# A nanobody against leucine-rich repeat-containing protein 7

The target is leucine-rich repeat-containing protein 7.

Target sequence: MTTKRKIIGRLVPCRCFRAEEEVISVLDYSHCSLQHVPKEVYSFERSLEELYLDANQIDELPKPLFGCQALRKLSVPDNDLSSLPTTIASLVNLRELDISKNGKHSTCECRA

Starting nanobody, numbered sequentially along the chain: QVQLQESGGGLVQAGGSLRLSCAASGSISSNHIMGWYRQAPGKQRELLASILSKDEIYYADSVKDRFTISRDNAKNTVYLQINSLKPEDTAVYYCNSITMSFRRPANKYWGQGTQVTVSS

Co-folded model of the target and the binder:
Amino acid sequence: MTTKRKIIGRLVPCRCFRAEEEVISVLDYSHCSLQHVPKEVYSFERSLEELYLDANQIDELPKPLFGCQALRKLSVPDNDLSSLPTTIASLVNLRELDISKNGKHSTCECRA
Amino acid sequence: QVQLQESGGGLVQAGGSLRLSCAASGSISSNHIMGWYRQAPGKQRELLASILSKDEIYYADSVKDRFTISRDNAKNTVYLQINSLKPEDTAVYYCNSITMSFRRPANKYWGQGTQVTVSS
Repeated sequence: MTTKRKIIGRLVPCRCFRAEEEVISVLDYSHCSLQHVPKEVYSFERSLEELYLDANQIDELPKPLFGCQALRKLSVPDNDLSSLPTTIASLVNLRELDISKNGKHSTCECRA
Repeated sequence: QVQLQESGGGLVQAGGSLRLSCAASGSISSNHIMGWYRQAPGKQRELLASILSKDEIYYADSVKDRFTISRDNAKNTVYLQINSLKPEDTAVYYCNSITMSFRRPANKYWGQGTQVTVSS
């Protein structure tokens, strides 16, 4: 077995940078003006434990995200989510879920 | 805090049926995603079904023809009807609640589990 390392994938500004042959367990895309969850997240579905998407413009969590079975923390506060799919239940290791400061942008009137 | 208690498991012959119940200590409402899972020895816990409302239900492909999830909010109870049981369905079955809030972080609660054993 090759040695696994935990690497925090951090974007400055808003790009994931990974070292060669490393296992990524933490990705932080906070304040990246994202409208969608980046596709590169799904390249780490076996190892990703923490995902931060704070303060973006994401309006849905797509189905591939729920294949990230190692995920224990999902942070998506201050985005444009109006609902969560019931498939979020598939994240059996999820211990922390933050979707605060969402829902206020679910319609053109922005009613909560 | 939500406390969950599963019941309805037991020993059943192949081809049989059971109805599992998950009683919640507090009100379950439209902001609670309720789920049923199972874990067989040596395997990872897997989602079988989840429900938010009568119109928002998910089933895993492996069980969608045989299992039915439902909820009775007046009784604070979620059910899993498990039909046409096979020996490979032998596992501990768990109930789960995810409380969603746009104001605070979500909370996730597990029950203690109920054993289902299917004999051939």

Every structure and every effect on binding described here is a computational prediction, not a measurement.

## Design 1: R104G and K108F

With R104G and K108F, both in the nanobody's CDR3, predicted affinity rises, and this design becomes the reference. Binder K108 forms hydrogen bonds to the target backbone at L91, V92 and L94, whereas F108 lies against target L94, R95, E96 and L97. The leucines plausibly suit an aromatic ring. Binder R104 has no steady partner, and G104 only grazes target D98 and S100. Neither substitution can be credited separately.

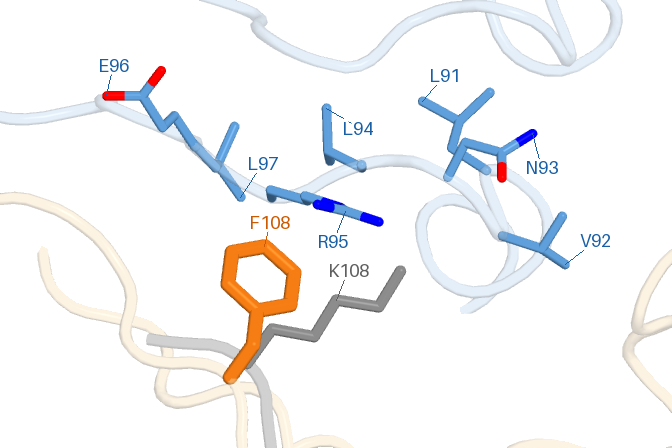
K108F beside target residues L91 to L97, with the old side chain in gray, the new one in orange and the target's residues in blue. Dashes in these pictures mark polar contacts in a single prediction; the discussion ignores those that don't recur across predictions.

## Design 2: L52S, M100I and F102P

Combining L52S in CDR2 with M100I and F102P in CDR3 improves the modelled interface, and all three are carried forward. Binder I100 keeps the methionine's contact with target L84 and adds I99, a good hydrophobic match. P102 gives up the phenylalanine's contacts with target S82, I99, N102 and G103 but retains the backbone hydrogen bond to K101. Position 52 still only brushes target T86, and binder I98 eases away from target A89. A stiffer loop may offset the lost contacts, though the individual contributions are unresolved.

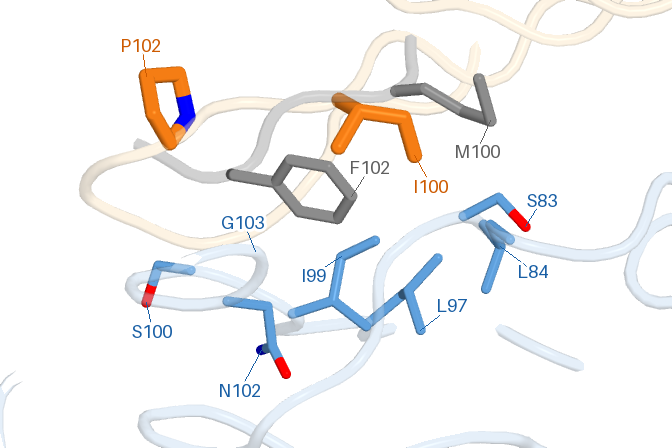
F102P and M100I among target residues including L84, I99, N102 and G103.

## Design 3: S52G and S101T

The pair S52G in CDR2 and S101T in CDR3 comes out behind in the prediction and is set aside. Position 52 stays marginally in touch with target T86, while position 101 loses its faint contact with target S100. Binder I98 settles against target A89 again, but the backbone hydrogen bond between binder P102 and target K101 disappears. Threonine's branched side chain may disturb the neighbouring backbone, although the glycine could also contribute.

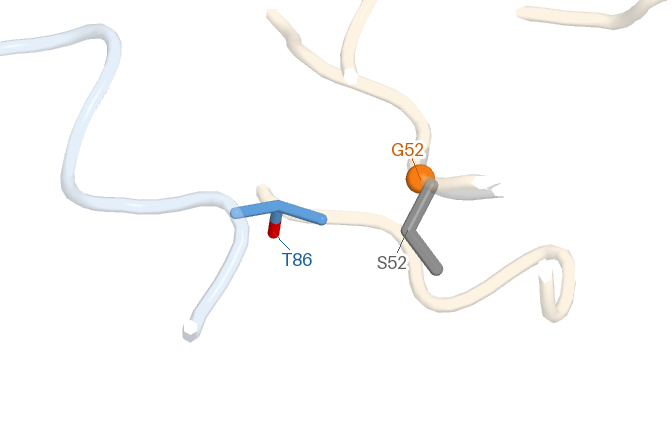
S52G next to target T86.

## Design 4: S101R and R103P

Predicted affinity falls steeply with S101R and R103P in CDR3, so design 2 remains the reference. Both original residues merely skim target S100, and the variant cannot be placed reliably on the target. Their importance may lie in loop shape: arginine adds bulk, and a proline directly after binder P102 tightly restricts the backbone.

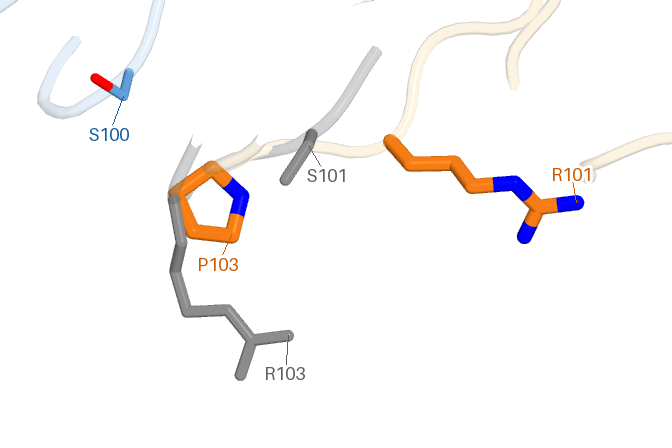
R103P and S101R near target S100.

## Design 5: S50K, P102Y and F108G

S50K in CDR2, together with P102Y and F108G in CDR3, is predicted to weaken binding greatly, and none is kept. No dependable binding geometry emerges. In the reference, binder S50 hydrogen-bonds to the backbone of target T86, P102 pairs backbone to backbone with target K101, and F108 covers target L94 to L97. The substitutions put each of these attachments at risk, so the cause cannot be assigned here.

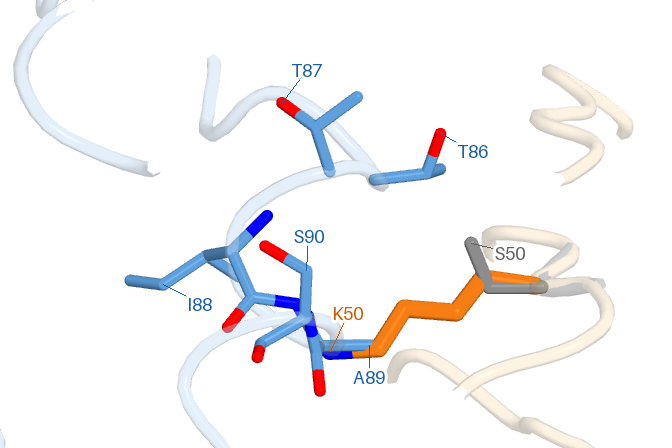
S50K near target T86 to S90, with the variant superimposed on the reference pose.

## Design 6: I33L, S50Q and A106Q

One substitution in each CDR, I33L, S50Q and A106Q, leaves the design far behind in the prediction, and the reference stands. The variant's position on the target is uncertain. In the reference, binder I33 rests on target L84, S50 bonds to the backbone of target T86, and A106 both touches target L97 and pairs with its backbone. Glutamine may be too long to replace small residues that approach so closely.

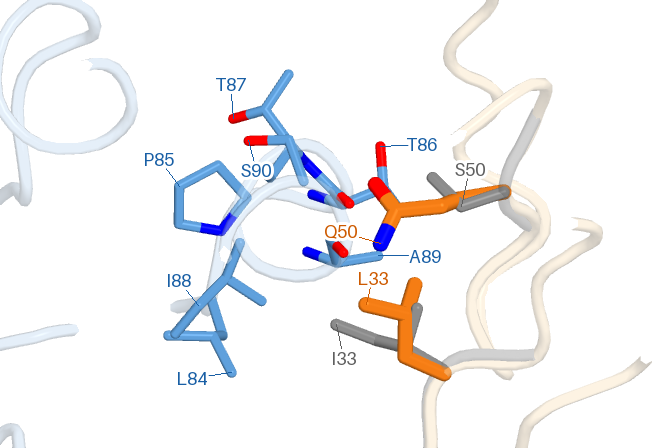
I33L and S50Q near target L84 to S90, with the variant overlaid on the reference pose.

## Design 7: F108W

The modelled interface deteriorates sharply with F108W in CDR3, and phenylalanine stays. Whereas F108 lies along target L94 to L97, tryptophan meets A89, L91 and V92 and hydrogen-bonds to the L94 backbone. The nanobody shifts, gaining contacts with target T86, A89 and S100. However, binder I100 leaves target I99, and binder P102 and A106 lose their backbone bonds to target K101 and L97, respectively. The larger ring appears to fit only by pulling CDR3 out of register.

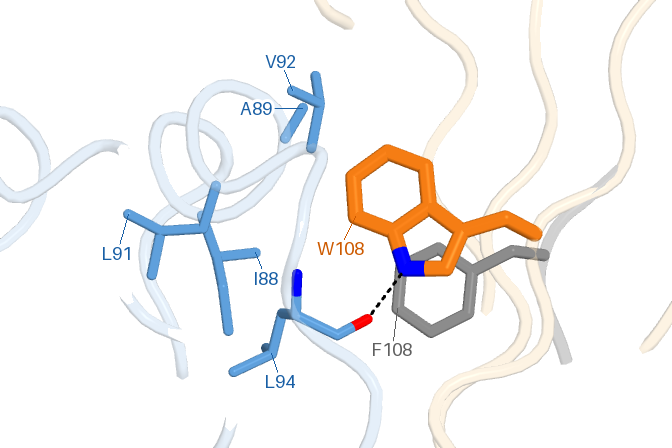
F108W among target I88, A89, L91, V92 and L94, with the old binder superimposed on the new pose.

## Design 8: S50K

On its own, S50K in CDR2 causes a large fall in predicted affinity and is discarded. Serine's short hydroxyl-bearing side chain suits the close hydrogen bond to the backbone of target T86, while the lysine variant yields no trustworthy complex. There is probably too little room for a long, charged chain. This substitution alone could have been enough to undo design 5.

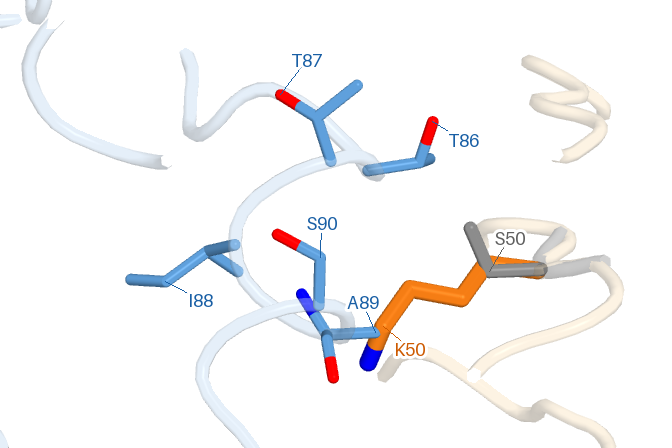
S50K beside target T86 to S90, with the variant placed in the reference pose.

## Design 9: S101G

S101G in CDR3 comes out far behind in the prediction and is not retained. The light contact with target S100 vanishes, as does the backbone bond from binder P102 to target K101, just as in design 3. Designs carrying threonine, arginine or glycine here all lose ground, which suggests that serine supports the loop's conformation despite making little contact itself.

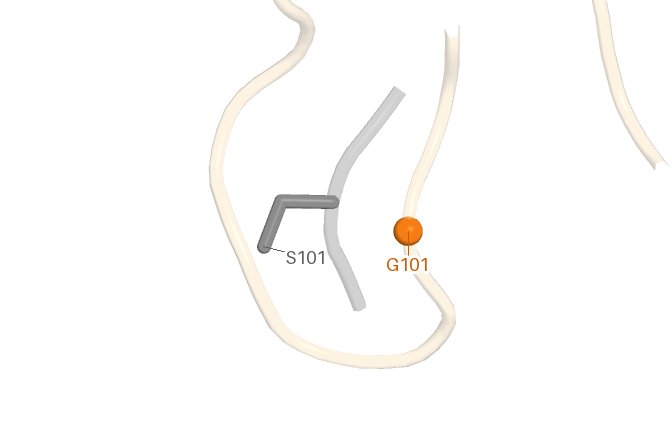
S101G, with no target residue near enough to be drawn.

## Design 10: A106V

The CDR3 substitution A106V is predicted to weaken binding markedly, leaving the reference unchanged. Valine still touches target L97 but no longer pairs with its backbone. The bond between binder P102 and target K101 also goes, although binder I98 regains target A89. Alanine probably allows the backbones to approach in a way that bulkier residues do not, consistent with the glutamine in design 6.

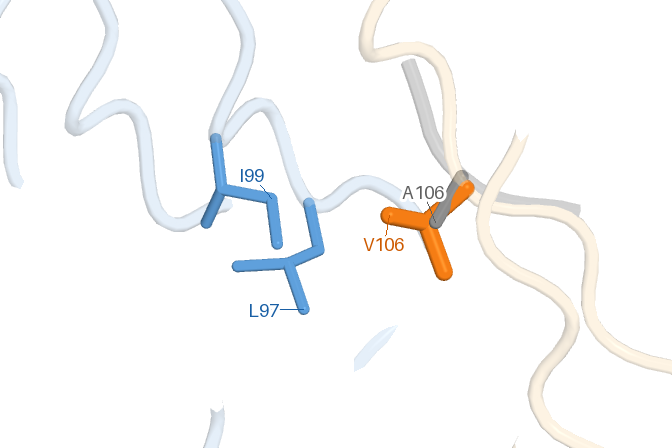
A106V beside target L97 and I99.

## Design 11: I98V

With I98V in CDR3, predicted affinity drops a long way, and isoleucine is kept. Binder I98 makes only glancing contact with target I88, A89 and L97, yet the valine variant has no reliably modelled placement. These contacts do not explain why removing one methylene group costs so much.

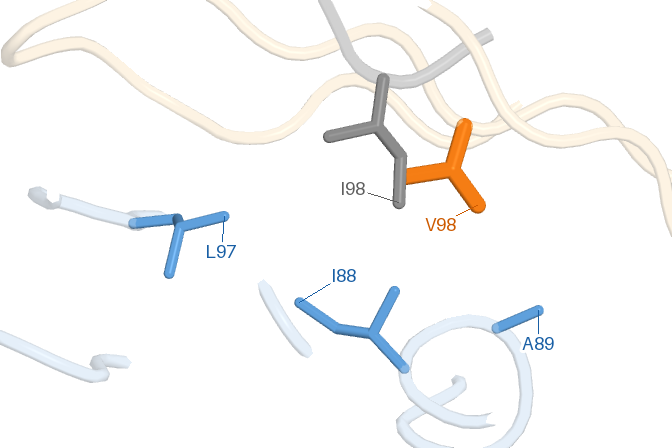
I98V near target I88, A89 and L97.

## Design 12: P105L

P105L in CDR3 is predicted to strengthen binding, and this design replaces design 2 as the reference. Proline only skims target L97 and D98, whereas leucine rests against D98. Binder G104 gains a backbone hydrogen bond with target I99, and binder I98 closes onto target A89. Removing the proline ring may let the loop follow the target strand more closely. The bond from binder P102 to target K101 is lost, so it is dispensable in this arrangement.

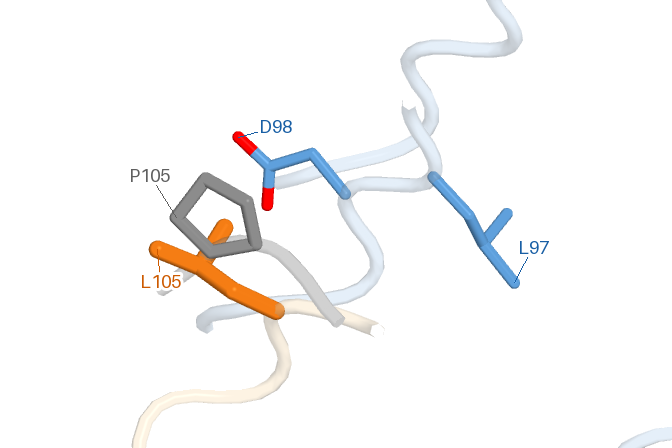
P105L next to target L97 and D98.

## Design 13: I33F

I33F in CDR1 leaves predicted affinity essentially unchanged, and the reference keeps isoleucine. The ring turns light contacts with target L84, P85, T86 and I88 into close packing. The contacts do not reveal why this brings no benefit, but a more filled interface is evidently not always a more favored one.

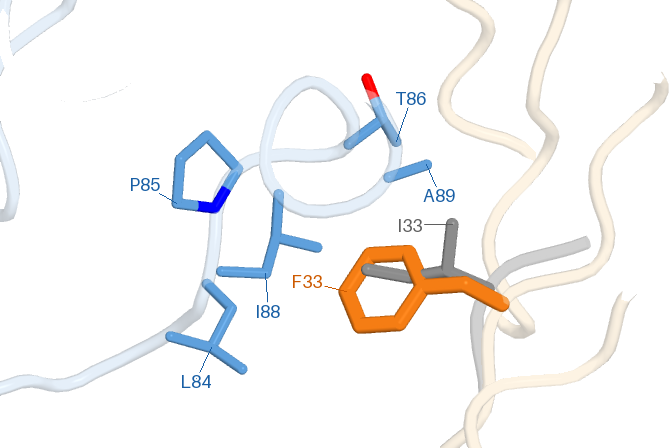
I33F facing target L84, P85, T86, I88 and A89.

## Design 14: S29N, I51N and F108L

With S29N in CDR1, I51N in CDR2 and F108L in CDR3, the modelled interface deteriorates severely, and all are dropped. Position 29 still has no steady partner, and position 51 still grazes target T86. L108 holds target L94 and R95 but loses E96 and L97, while binder S50 gains a hydrogen bond to T86. Reduced coverage at 108 may be responsible, but so may a polar residue at 51, which usually faces into a nanobody's core.

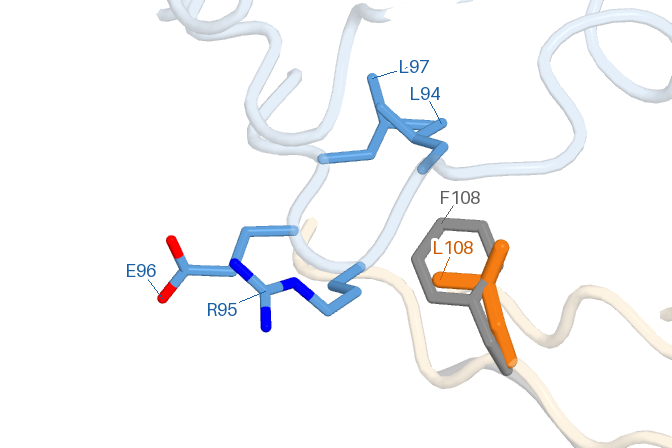
F108L alongside target L94 to L97.

## Design 15: I98Y

Predicted affinity falls heavily with I98Y in CDR3, so design 12 remains the reference. Tyrosine preserves the contact with target A89 and adds a hydrogen bond to the L91 backbone, while binder I33 gains target L84. These gains do not account for the outcome. Together with I98V, the result suggests a narrow tolerance for size and shape.

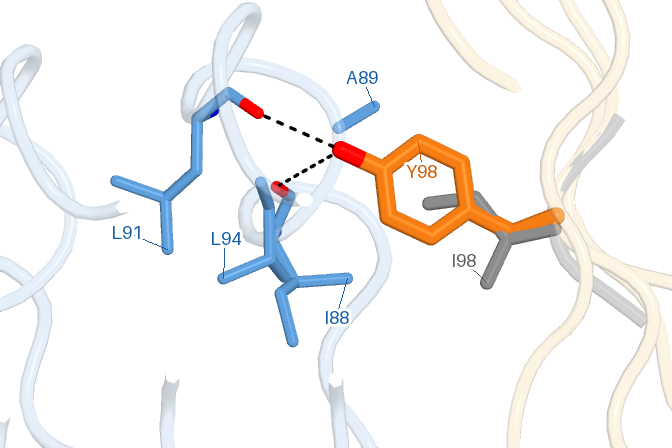
I98Y among target I88, A89, L91 and L94.

## Design 16: K54D

The charge reversal K54D in CDR2 comes out ahead in the prediction and is adopted. Lysine has no steady target contact, whereas aspartate forms a salt bridge with target R111. CDR1 also engages: the backbone of binder S30 hydrogen-bonds to R111, and binder N31 lies against R111 and bonds to the backbone of target C110. The complementary charge plausibly draws the target's C-terminal segment toward both loops.

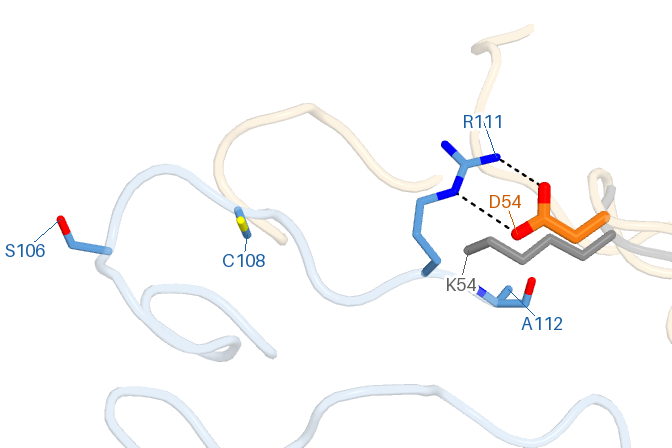
K54D near target S106, C108, R111 and A112.

## The resulting nanobody

Design 16 is the best overall and finishes far ahead of the starting nanobody in the prediction. It carries L52S, K54D, M100I, F102P, R104G, P105L and K108F.

Final sequence: QVQLQESGGGLVQAGGSLRLSCAASGSISSNHIMGWYRQAPGKQRELLASISSDDEIYYADSVKDRFTISRDNAKNTVYLQINSLKPEDTAVYYCNSITISPRGLANFYWGQGTQVTVSS

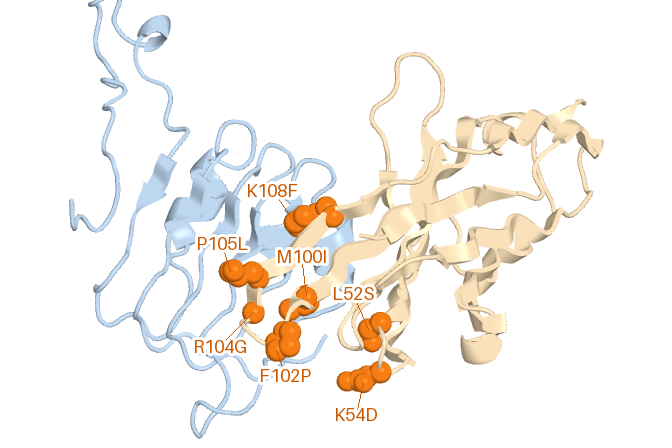
The whole final complex, with the target in pale blue, the binder in pale orange and side chains that differ from the start as orange spheres.

## What this target wants from a binder

The predictions favor a CDR3 that pairs with the target backbone, through small residues: binder A106 with target L97, and binder G104 with target I99. Hydrophobic side chains surround this pairing, with binder I98 on target A89, I100 on I99, L105 on D98, and F108 across L94 to L97. Serine is preferred at binder position 101, probably for loop shape.

Around the target helix, a short polar residue at binder position 50 is favored for bonding to the T86 backbone. Binder Y37, L47 and Y58 also contact this region, though none is varied. Near the target's C terminus, the predictions favor an acidic residue at binder position 54 facing R111, with binder S30, N31, S52 and S53 hydrogen-bonding to target C110 to A112.

The changes they most clearly disfavor are lysine at binder position 50, valine or tyrosine at 98, glycine at 101, valine at 106 and tryptophan at 108. Added contacts alone are a poor guide: the favored side chains fit while leaving the CDR3 backbone paired with the target.